Designing a nanobody against a regulator of ribonuclease activity B domain

A lone tryptophan sits on a strand of our target, in a site that also takes in a helix and an acidic loop. The target is the regulator of ribonuclease activity B domain-containing protein from Rheinheimera sp. SA_1, and the binder is a 114-residue nanobody. All structures and outcomes here are a model's predictions, plausible but untested by experiment.

Target: MYKINAFIVIYLMFKSCFVTAQGGTIVDELIAENAEVVSRMVADGMNLSIPYEVEFIAVFPTEEAADQVAMLYVVDSKAGNKFKNIETRPGEEGEMELLLVKSMLVTAPGITEFEIQLIERAKMHGGYADGWGVLSE

Starting binder: QVQLVESGGGLVQAGGSLRLSCAASGSFPIRFRRGWYRQAPGKQRELVAAIRRRGYPYYADSVKGRFTLSRDNAKNTVYLQMNSLKPEDTAVYYCNVDGARQYWGQGTQVTVSS

This is the structural model for those sequences.
């Protein structure tokens, strides 16, 4: 009874977040959206048993804010949580974007976990997470 | 391979309406910024409207109040409702997905006669 396999732990963590969402939190909307997106990727025939270069975007009002959050990911990458790319770039309406590219398995729990961290880090600097996607070949 | 398929262009009289559609096919998720650009003969391609995952759509000043951008995530489709069309709206309209790189449709012709 003490040893729970990774699937059960991940499921319970995901279910717990979903139950908390009965109050309408952004986290619960995110979990539902990501599960739907991943389901469509599978229905479209993607092989999700292999890793992909997953892109994540956050948006900030200033270059300084975007750079501060980018540095948090630079530190993570140097500490072993590697990123293929960490880039700040101007948007089209005067905002700044942070682009993060990470090689990872595409799963609803894994994507959501990363997005929650990005949301929290971005929020501390006046920004928000804007979405994710997979580079298509 | 992602494909962006525009539809809904055509010939319309000034003051008329058209609705453009941009369906994204393949396995590429549509969570990135989606938008419409247009290019009139002899002019540079210009941004018309764009929508991010959350927030309100952006509109160029020349179309604000006349054009409405919306998205249908279930159909993987973005729409541009164009009302009160003017001859200066005549252009080839291109849909766009803006991620780490830009993806473009092949374009749909909109012609507004006076």
């Amino acid at each position: 009874m003490y040893k729970i396999n990774a699937f059960i732990v991940i499921y319970l963590m995901f279910k717990s977040c979903f139950v908390t969402a009965q109050g309408g939190t952004i986290v619960d909307e995110l979990i539902a959206e990501n599960a739907e997106v991943v389901s469509r990727m599978v229905a479209d025939g993607m092989n999700l048993s292999i890793p992909y270069e997953v892109e994540f975007i956050a948006v900030f009002p200033t270059e300084e804010a975007a750079d501060q959050v980018a540095m948090l990911y630079v530190v993570d990458s140097k500490a072993g949580n590697k990123f293929k790319n960490i880039e700040t770039r101007p948007g089209e309406e005067g905002e700044m974007e942070l682009l993060l590219v990470k090689s990872m398995l595409v799963t609803a729990p894994g994507i959501t976990e990363f997005e929650i961290q990005l949301i929290e880090r971005a929020k501390m600097h006046g920004g928000y997470a804007d979405g994710w996607g997979v580079l298509s070949e | 391979q992602v494909q962006l398929v525009e539809s809904g262009g055509g010939l319309v009289q000034a003051g008329g309406s058209l609705r453009l559609s941009c369906a994204a096919s393949g396995s590429f998720p549509i969570r990135f910024r989606r938008g419409w650009y247009r290019q009139a003969p002899g002019k540079q391609r210009e941004l018309v409207a764009a929508i991010r995952r959350r927030g309100y759509p952006y509109y160029a000043d020349s179309v604000k109040g006349r054009f409405t951008l919306s998205r249908d995530n279930a159909k993987n489709t973005v729409y541009l409702q164009m009302n009160s069309l003017k001859p200066e709206d005549t252009a080839v309209y291109y849909c766009n997905v803006d991620g780490a790189r830009q993806y473009w449709g092949q374009g749909t012709q909109v012609t507004v006669s006076s």

Numbering runs sequentially along each chain, without an antibody scheme. Substituted residues are always the binder's, and the partners they touch are the target's.

Arg53, in the binder's CDR2 loop, forms salt bridges with target Glu33 and Glu115. If we change Arg53 to Ser, which way does binding move? Upward, the model predicts, and this variant becomes our baseline. Serine keeps a backbone hydrogen bond to Asp130 and adds one from its hydroxyl, so a short polar group may fit better here.

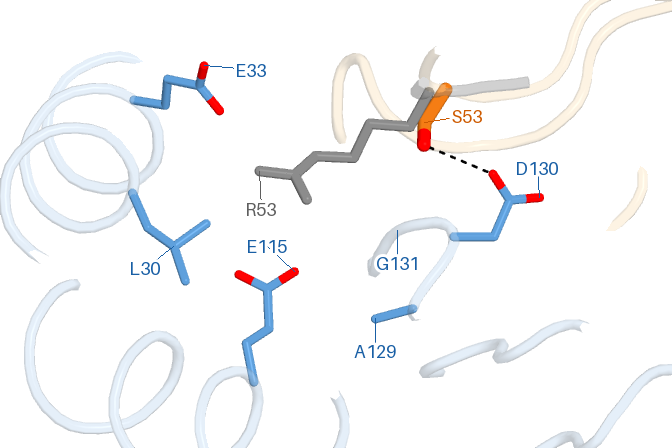
Arg53 to Ser, with the old side chain gray, the new one orange, and target residues including Glu33, Glu115 and Asp130 blue. Dashes in these pictures mark polar contacts in a single prediction; only those that persist from model to model count as bonds in the text.

In CDR1, Phe28 rests on target Leu135 and Pro29 on Trp132 and Gly133, while CDR2's Tyr56 has no lasting partner. Do Phe28 to Ile, Pro29 to Gly and Tyr56 to His make a weaker binder? A stronger one is predicted, in fact, and we keep all three. Isoleucine still meets Leu135, glycine only grazes it, and histidine stays free. These contacts do not explain the gain.

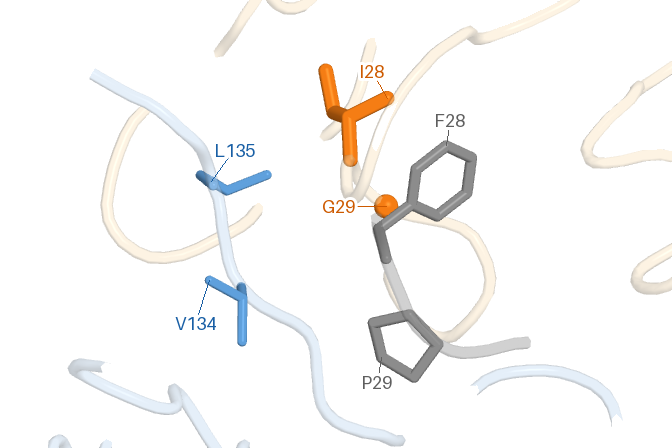
Pro29 to Gly and Phe28 to Ile near target Val134 and Leu135, with the old binder overlaid on the new pose.

Ile30 lies against target Val37, and CDR3's Asp98 sits near the similarly charged Glu92 and Glu97. Say we change Ile30 to Asp and Asp98 to Arg: gain, loss or no real change? A computed gain, and both join the baseline. Arginine pairs with Glu97 and bonds to the Pro90 backbone, while aspartate makes a backbone hydrogen bond with Trp132. Turning repulsion into attraction probably helps, although each newcomer has a like charge nearby.

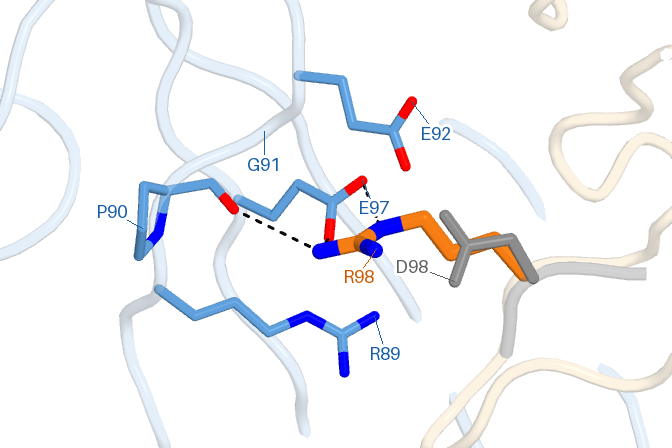
Asp98 to Arg beside target Arg89, Pro90, Glu92 and Glu97.

Asp30 now touches target Val37 and Trp132, Arg31 pairs with Glu33, and Gly99 bonds through its backbone to Arg89. Where does binding go with Asp30 to Ile, Arg31 to Tyr and Gly99 to Phe? Sharply downward in the model, so the baseline stands. Both rings find packing, but position 30 loses its Trp132 bond, and tyrosine offers Glu33 a hydrogen bond without a charge. Either loss could be responsible.

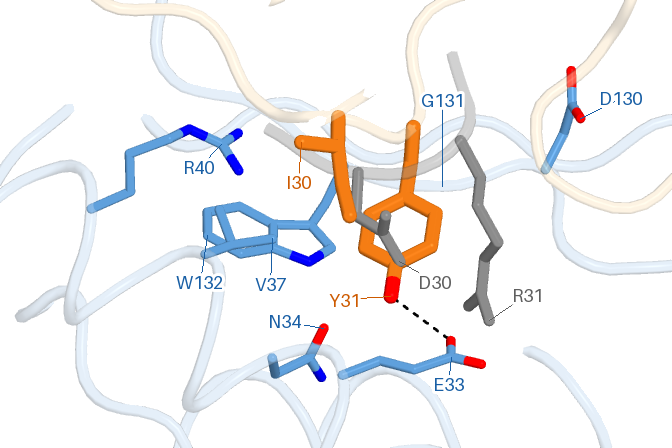
Arg31 to Tyr and Asp30 to Ile near target Glu33, Val37 and Trp132.

Gly29 brushes the target's helix and tryptophan strand, while Phe32 packs across Glu55, Ile57 and that strand. Would Gly29 to Phe with Phe32 to Ala weaken binding? Yes, by prediction, and neither is kept. The new ring hardly engages, alanine holds nothing, and the binder shifts, suggesting that Phe32 is an anchor.

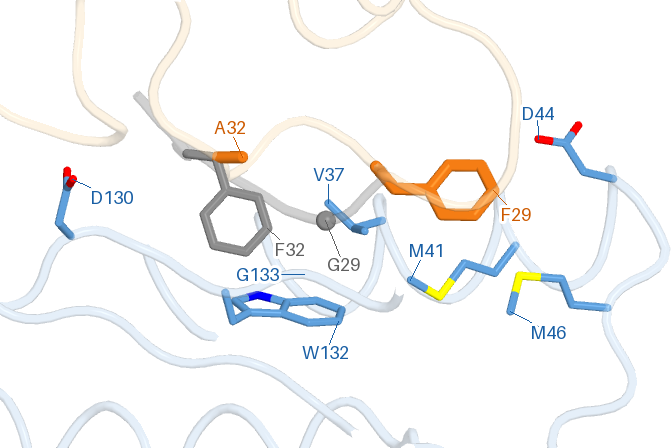
Phe32 to Ala and Gly29 to Phe with target Val37, Trp132 and Gly133.

Return to Asp30 on target Val37 and Trp132 and Phe32 on the strands, and add Tyr58 on Glu93. Do we gain or lose from Asp30 to Tyr, Phe32 to Tyr and Tyr58 to Arg? No real change is predicted, so the baseline stays. Tyr30 bonds to target Asp44, Tyr32 to Glu55, and Arg58 pairs with Glu93. Polar groups must shed water to form such bonds, which may cancel the benefit.

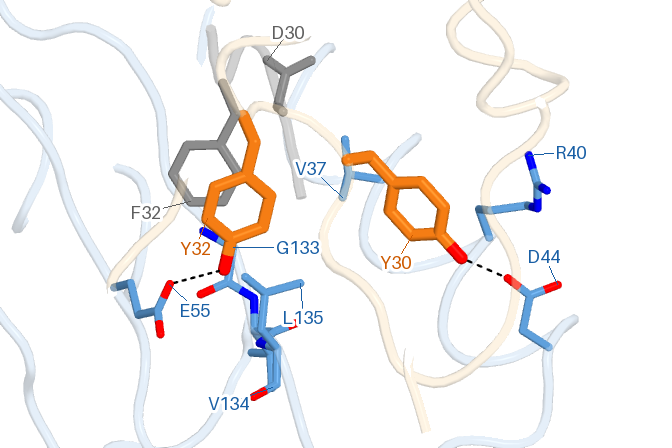
Phe32 to Tyr and Asp30 to Tyr near target Arg40, Asp44 and Glu55.

Gly29 only skims the target, and Gly99 offers just its backbone bond to Arg89. Which direction does binding take with Gly29 to Tyr and Gly99 to Phe? Upward, as modelled, and both are carried forward. Tyrosine settles against Arg40, Met41, Met46 and Ser136, hydrogen-bonds to Asp44 and pairs backbones with Val134. Phenylalanine covers Glu55 and Gly133 through Leu135. The rings probably fill space that the glycines leave empty.

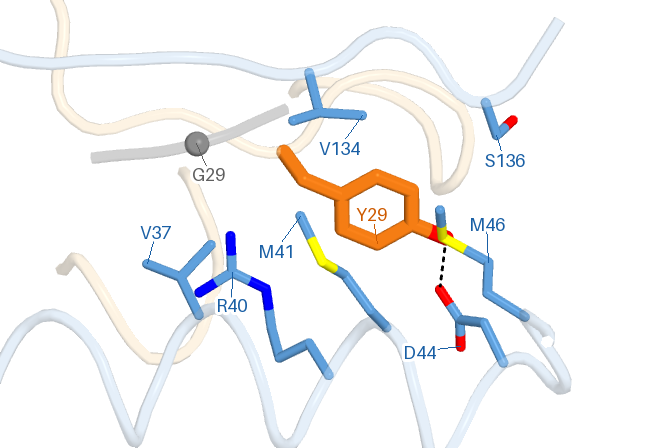
Gly29 to Tyr among target Arg40, Met41, Asp44, Met46 and Val134.

With Tyr29 in that niche, Arg98 bridges target Glu92 and Glu97. Is the binder weaker after Tyr29 to Trp and Arg98 to Ile? Much weaker, the model says, and we discard both. Tryptophan loses Met46, Ser136 and the Asp44 hydrogen bond. Isoleucine touches Glu92 but cannot balance its charge, a likely part of the cost.

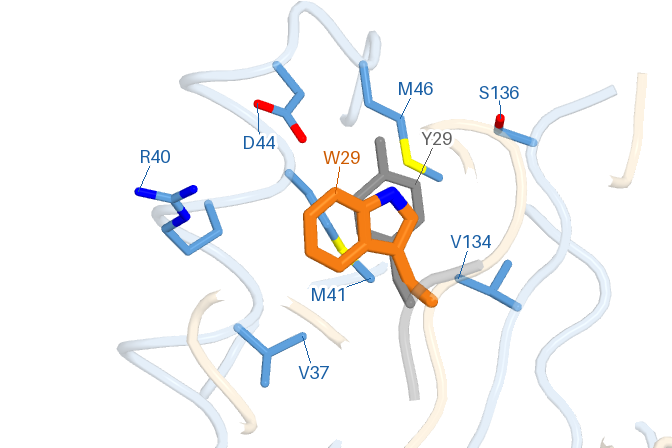
Tyr29 to Trp beside target Arg40, Met41 and Asp44.

Asp30 now makes only glancing contacts, whereas Arg31 pairs with target Glu33 and lies along Val37 and Trp132. Suppose we make Asp30 to Ile and Arg31 to Asn: gain, loss or neither? A large predicted loss, leaving the baseline unchanged. Isoleucine scarcely engages, and asparagine bonds only to the Trp132 backbone, apparently lacking arginine's reach and charge.

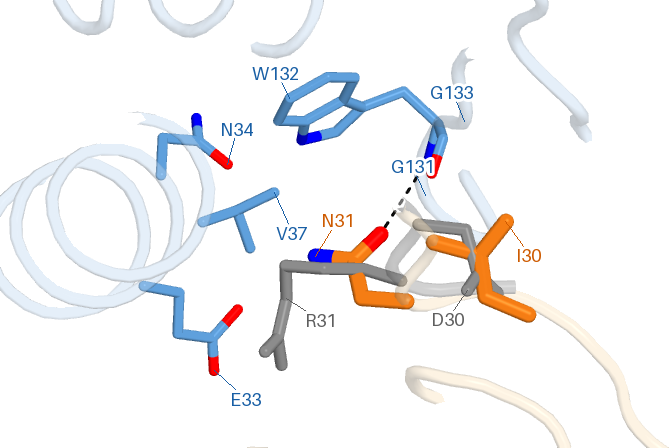
Arg31 to Asn and Desp30 to Ile near target Glu33, Val37 and Trp132.

Ser27 pairs backbones with target Ser136, Tyr29 bonds to Asp44, and Phe99 covers the strands. How does binding respond to Ser27 to Ile, Tyr29 to Phe and Phe99 to Gly? It is expected to fall, so none is kept. Isoleucine trades the backbone bond for contact with Leu135, Phe29 moves toward Val37 and Trp132, and glycine retains only the Arg89 bond. The packing lost at 99 plausibly contributes.

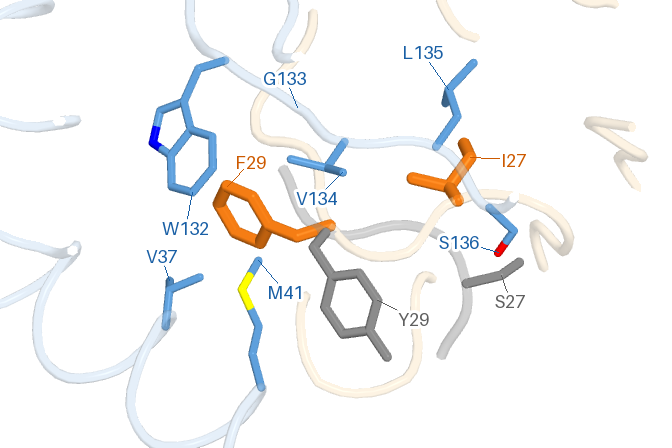
Tyr29 to Phe and Ser27 to Ile with target Val37, Trp132, Leu135 and Ser136.

The binder's Arg33 pairs with target Glu93, and Arg98 with Glu92 and Glu97. Might Arg33 to Ile and Arg98 to Gly give a weaker binder? Yes, far weaker by prediction, and the baseline holds. Neither replacement keeps a steady contact, which suggests that this acidic stretch needs positive partners.

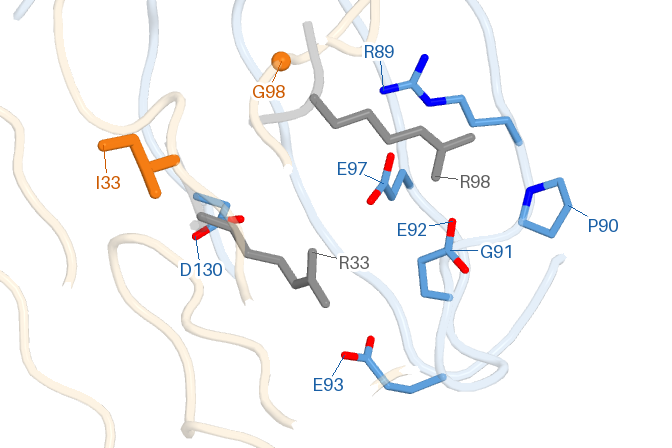
Arg98 to Gly and Arg33 to Ile beside target Glu92, Glu93 and Glu97.

Ile28 and Asp30 touch the target lightly, while Phe99 spans Glu55 and Gly133 through Leu135. Say we introduce Ile28 to Thr, Asp30 to Ser and Phe99 to Ile: gain or loss? A large computed loss, so we pass. Threonine and serine remain peripheral, and Ile99 packs only against Glu55. A branched side chain seems unable to replace the broad ring.

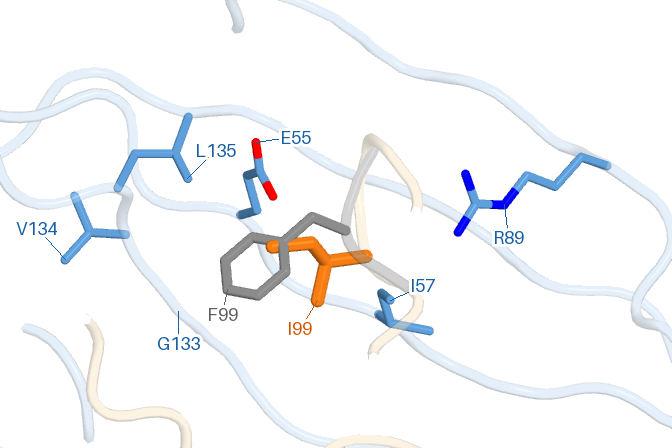
Phe99 to Ile near target Glu55, Gly133, Val134 and Leu135.

Tyr29 offers its hydroxyl to target Asp44, and Arg54 bridges target Glu29 and Glu33. Where do Tyr29 to Phe and Arg54 to Asn take binding? Probably nowhere: the prediction is about level, and we retain the baseline. Phenylalanine keeps the same packing partners, while asparagine loses contact. Both the hydroxyl and these salt bridges appear dispensable.

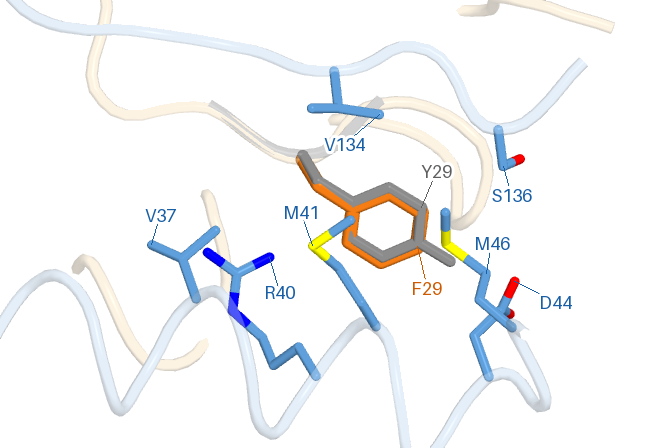
Tyr29 to Phe among target Arg40, Met41, Asp44 and Met46.

Tyr29 nestles against target Met41 and its neighbours, and Arg31 holds Glu33. Do Tyr29 to Met and Arg31 to His weaken the binder? Yes, greatly in the model, and neither stays. Methionine finds no stable partner, and histidine, usually neutral, hydrogen-bonds to Glu33 without a salt bridge. Both ring and charge may be missed.

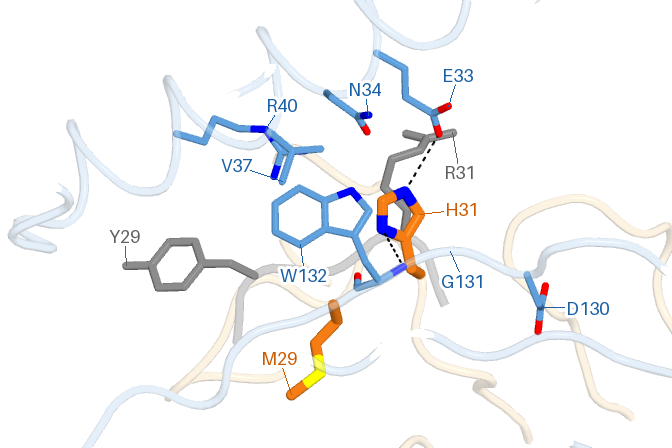
Arg31 to His and Tyr29 to Met near target Glu33, Arg40 and Trp132.

Tyr29 fills its niche, Arg98 holds target Glu92 and Glu97, and Ala100 bonds through its backbone to Glu55. With Tyr29 to Ala, Arg98 to Tyr and Ala100 to Asp, do we gain, lose or stay level? We lose heavily, by prediction, and keep the baseline. Alanine makes only faint contacts, tyrosine merely leans on Arg89, and aspartate brings negative charge beside Glu55. All three could hurt.

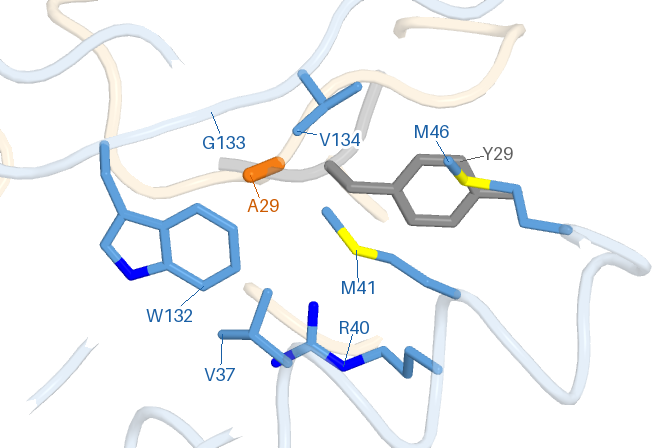
Tyr29 to Ala with target Val37, Met41, Trp132 and Val134.

The best design overall therefore carries Phe28 to Ile, Pro29 to Tyr, Ile30 to Asp, Arg53 to Ser, Tyr56 to His, Asp98 to Arg and Gly99 to Phe. It is predicted to bind far better than the start, with a confidently modelled interface.

Final binder: QVQLVESGGGLVQAGGSLRLSCAASGSIYDRFRRGWYRQAPGKQRELVAAIRSRGHPYYADSVKGRFTLSRDNAKNTVYLQMNSLKPEDTAVYYCNVRFARQYWGQGTQVTVSS

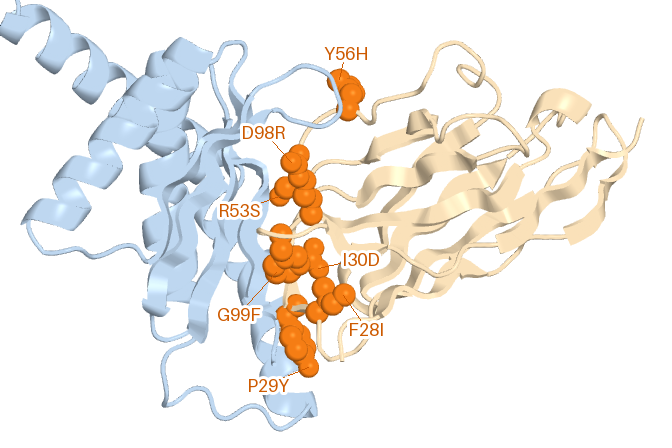
The final complex, with the target pale blue, the binder pale orange and side chains that differ from the start as orange spheres.

What, then, does this target want? The predictions favor aromatic rings at binder positions 29, 32 and 99: tyrosine or phenylalanine at 29 against target Met41 and Met46, and the other two across the strands around Glu55 and Gly133. They favor arginine at 31, reaching target Glu33 alongside Trp132, arginines at 33 and 98 facing Glu92, Glu93 and Glu97, and a small serine at 53 beside Asp130.

They disfavor removing those rings or those arginines, and probably placing acid at 98 or 100, while extra polar bonds alone promise little. Only the serine is tested by itself, so the other preferences are inferences from substitutions made together.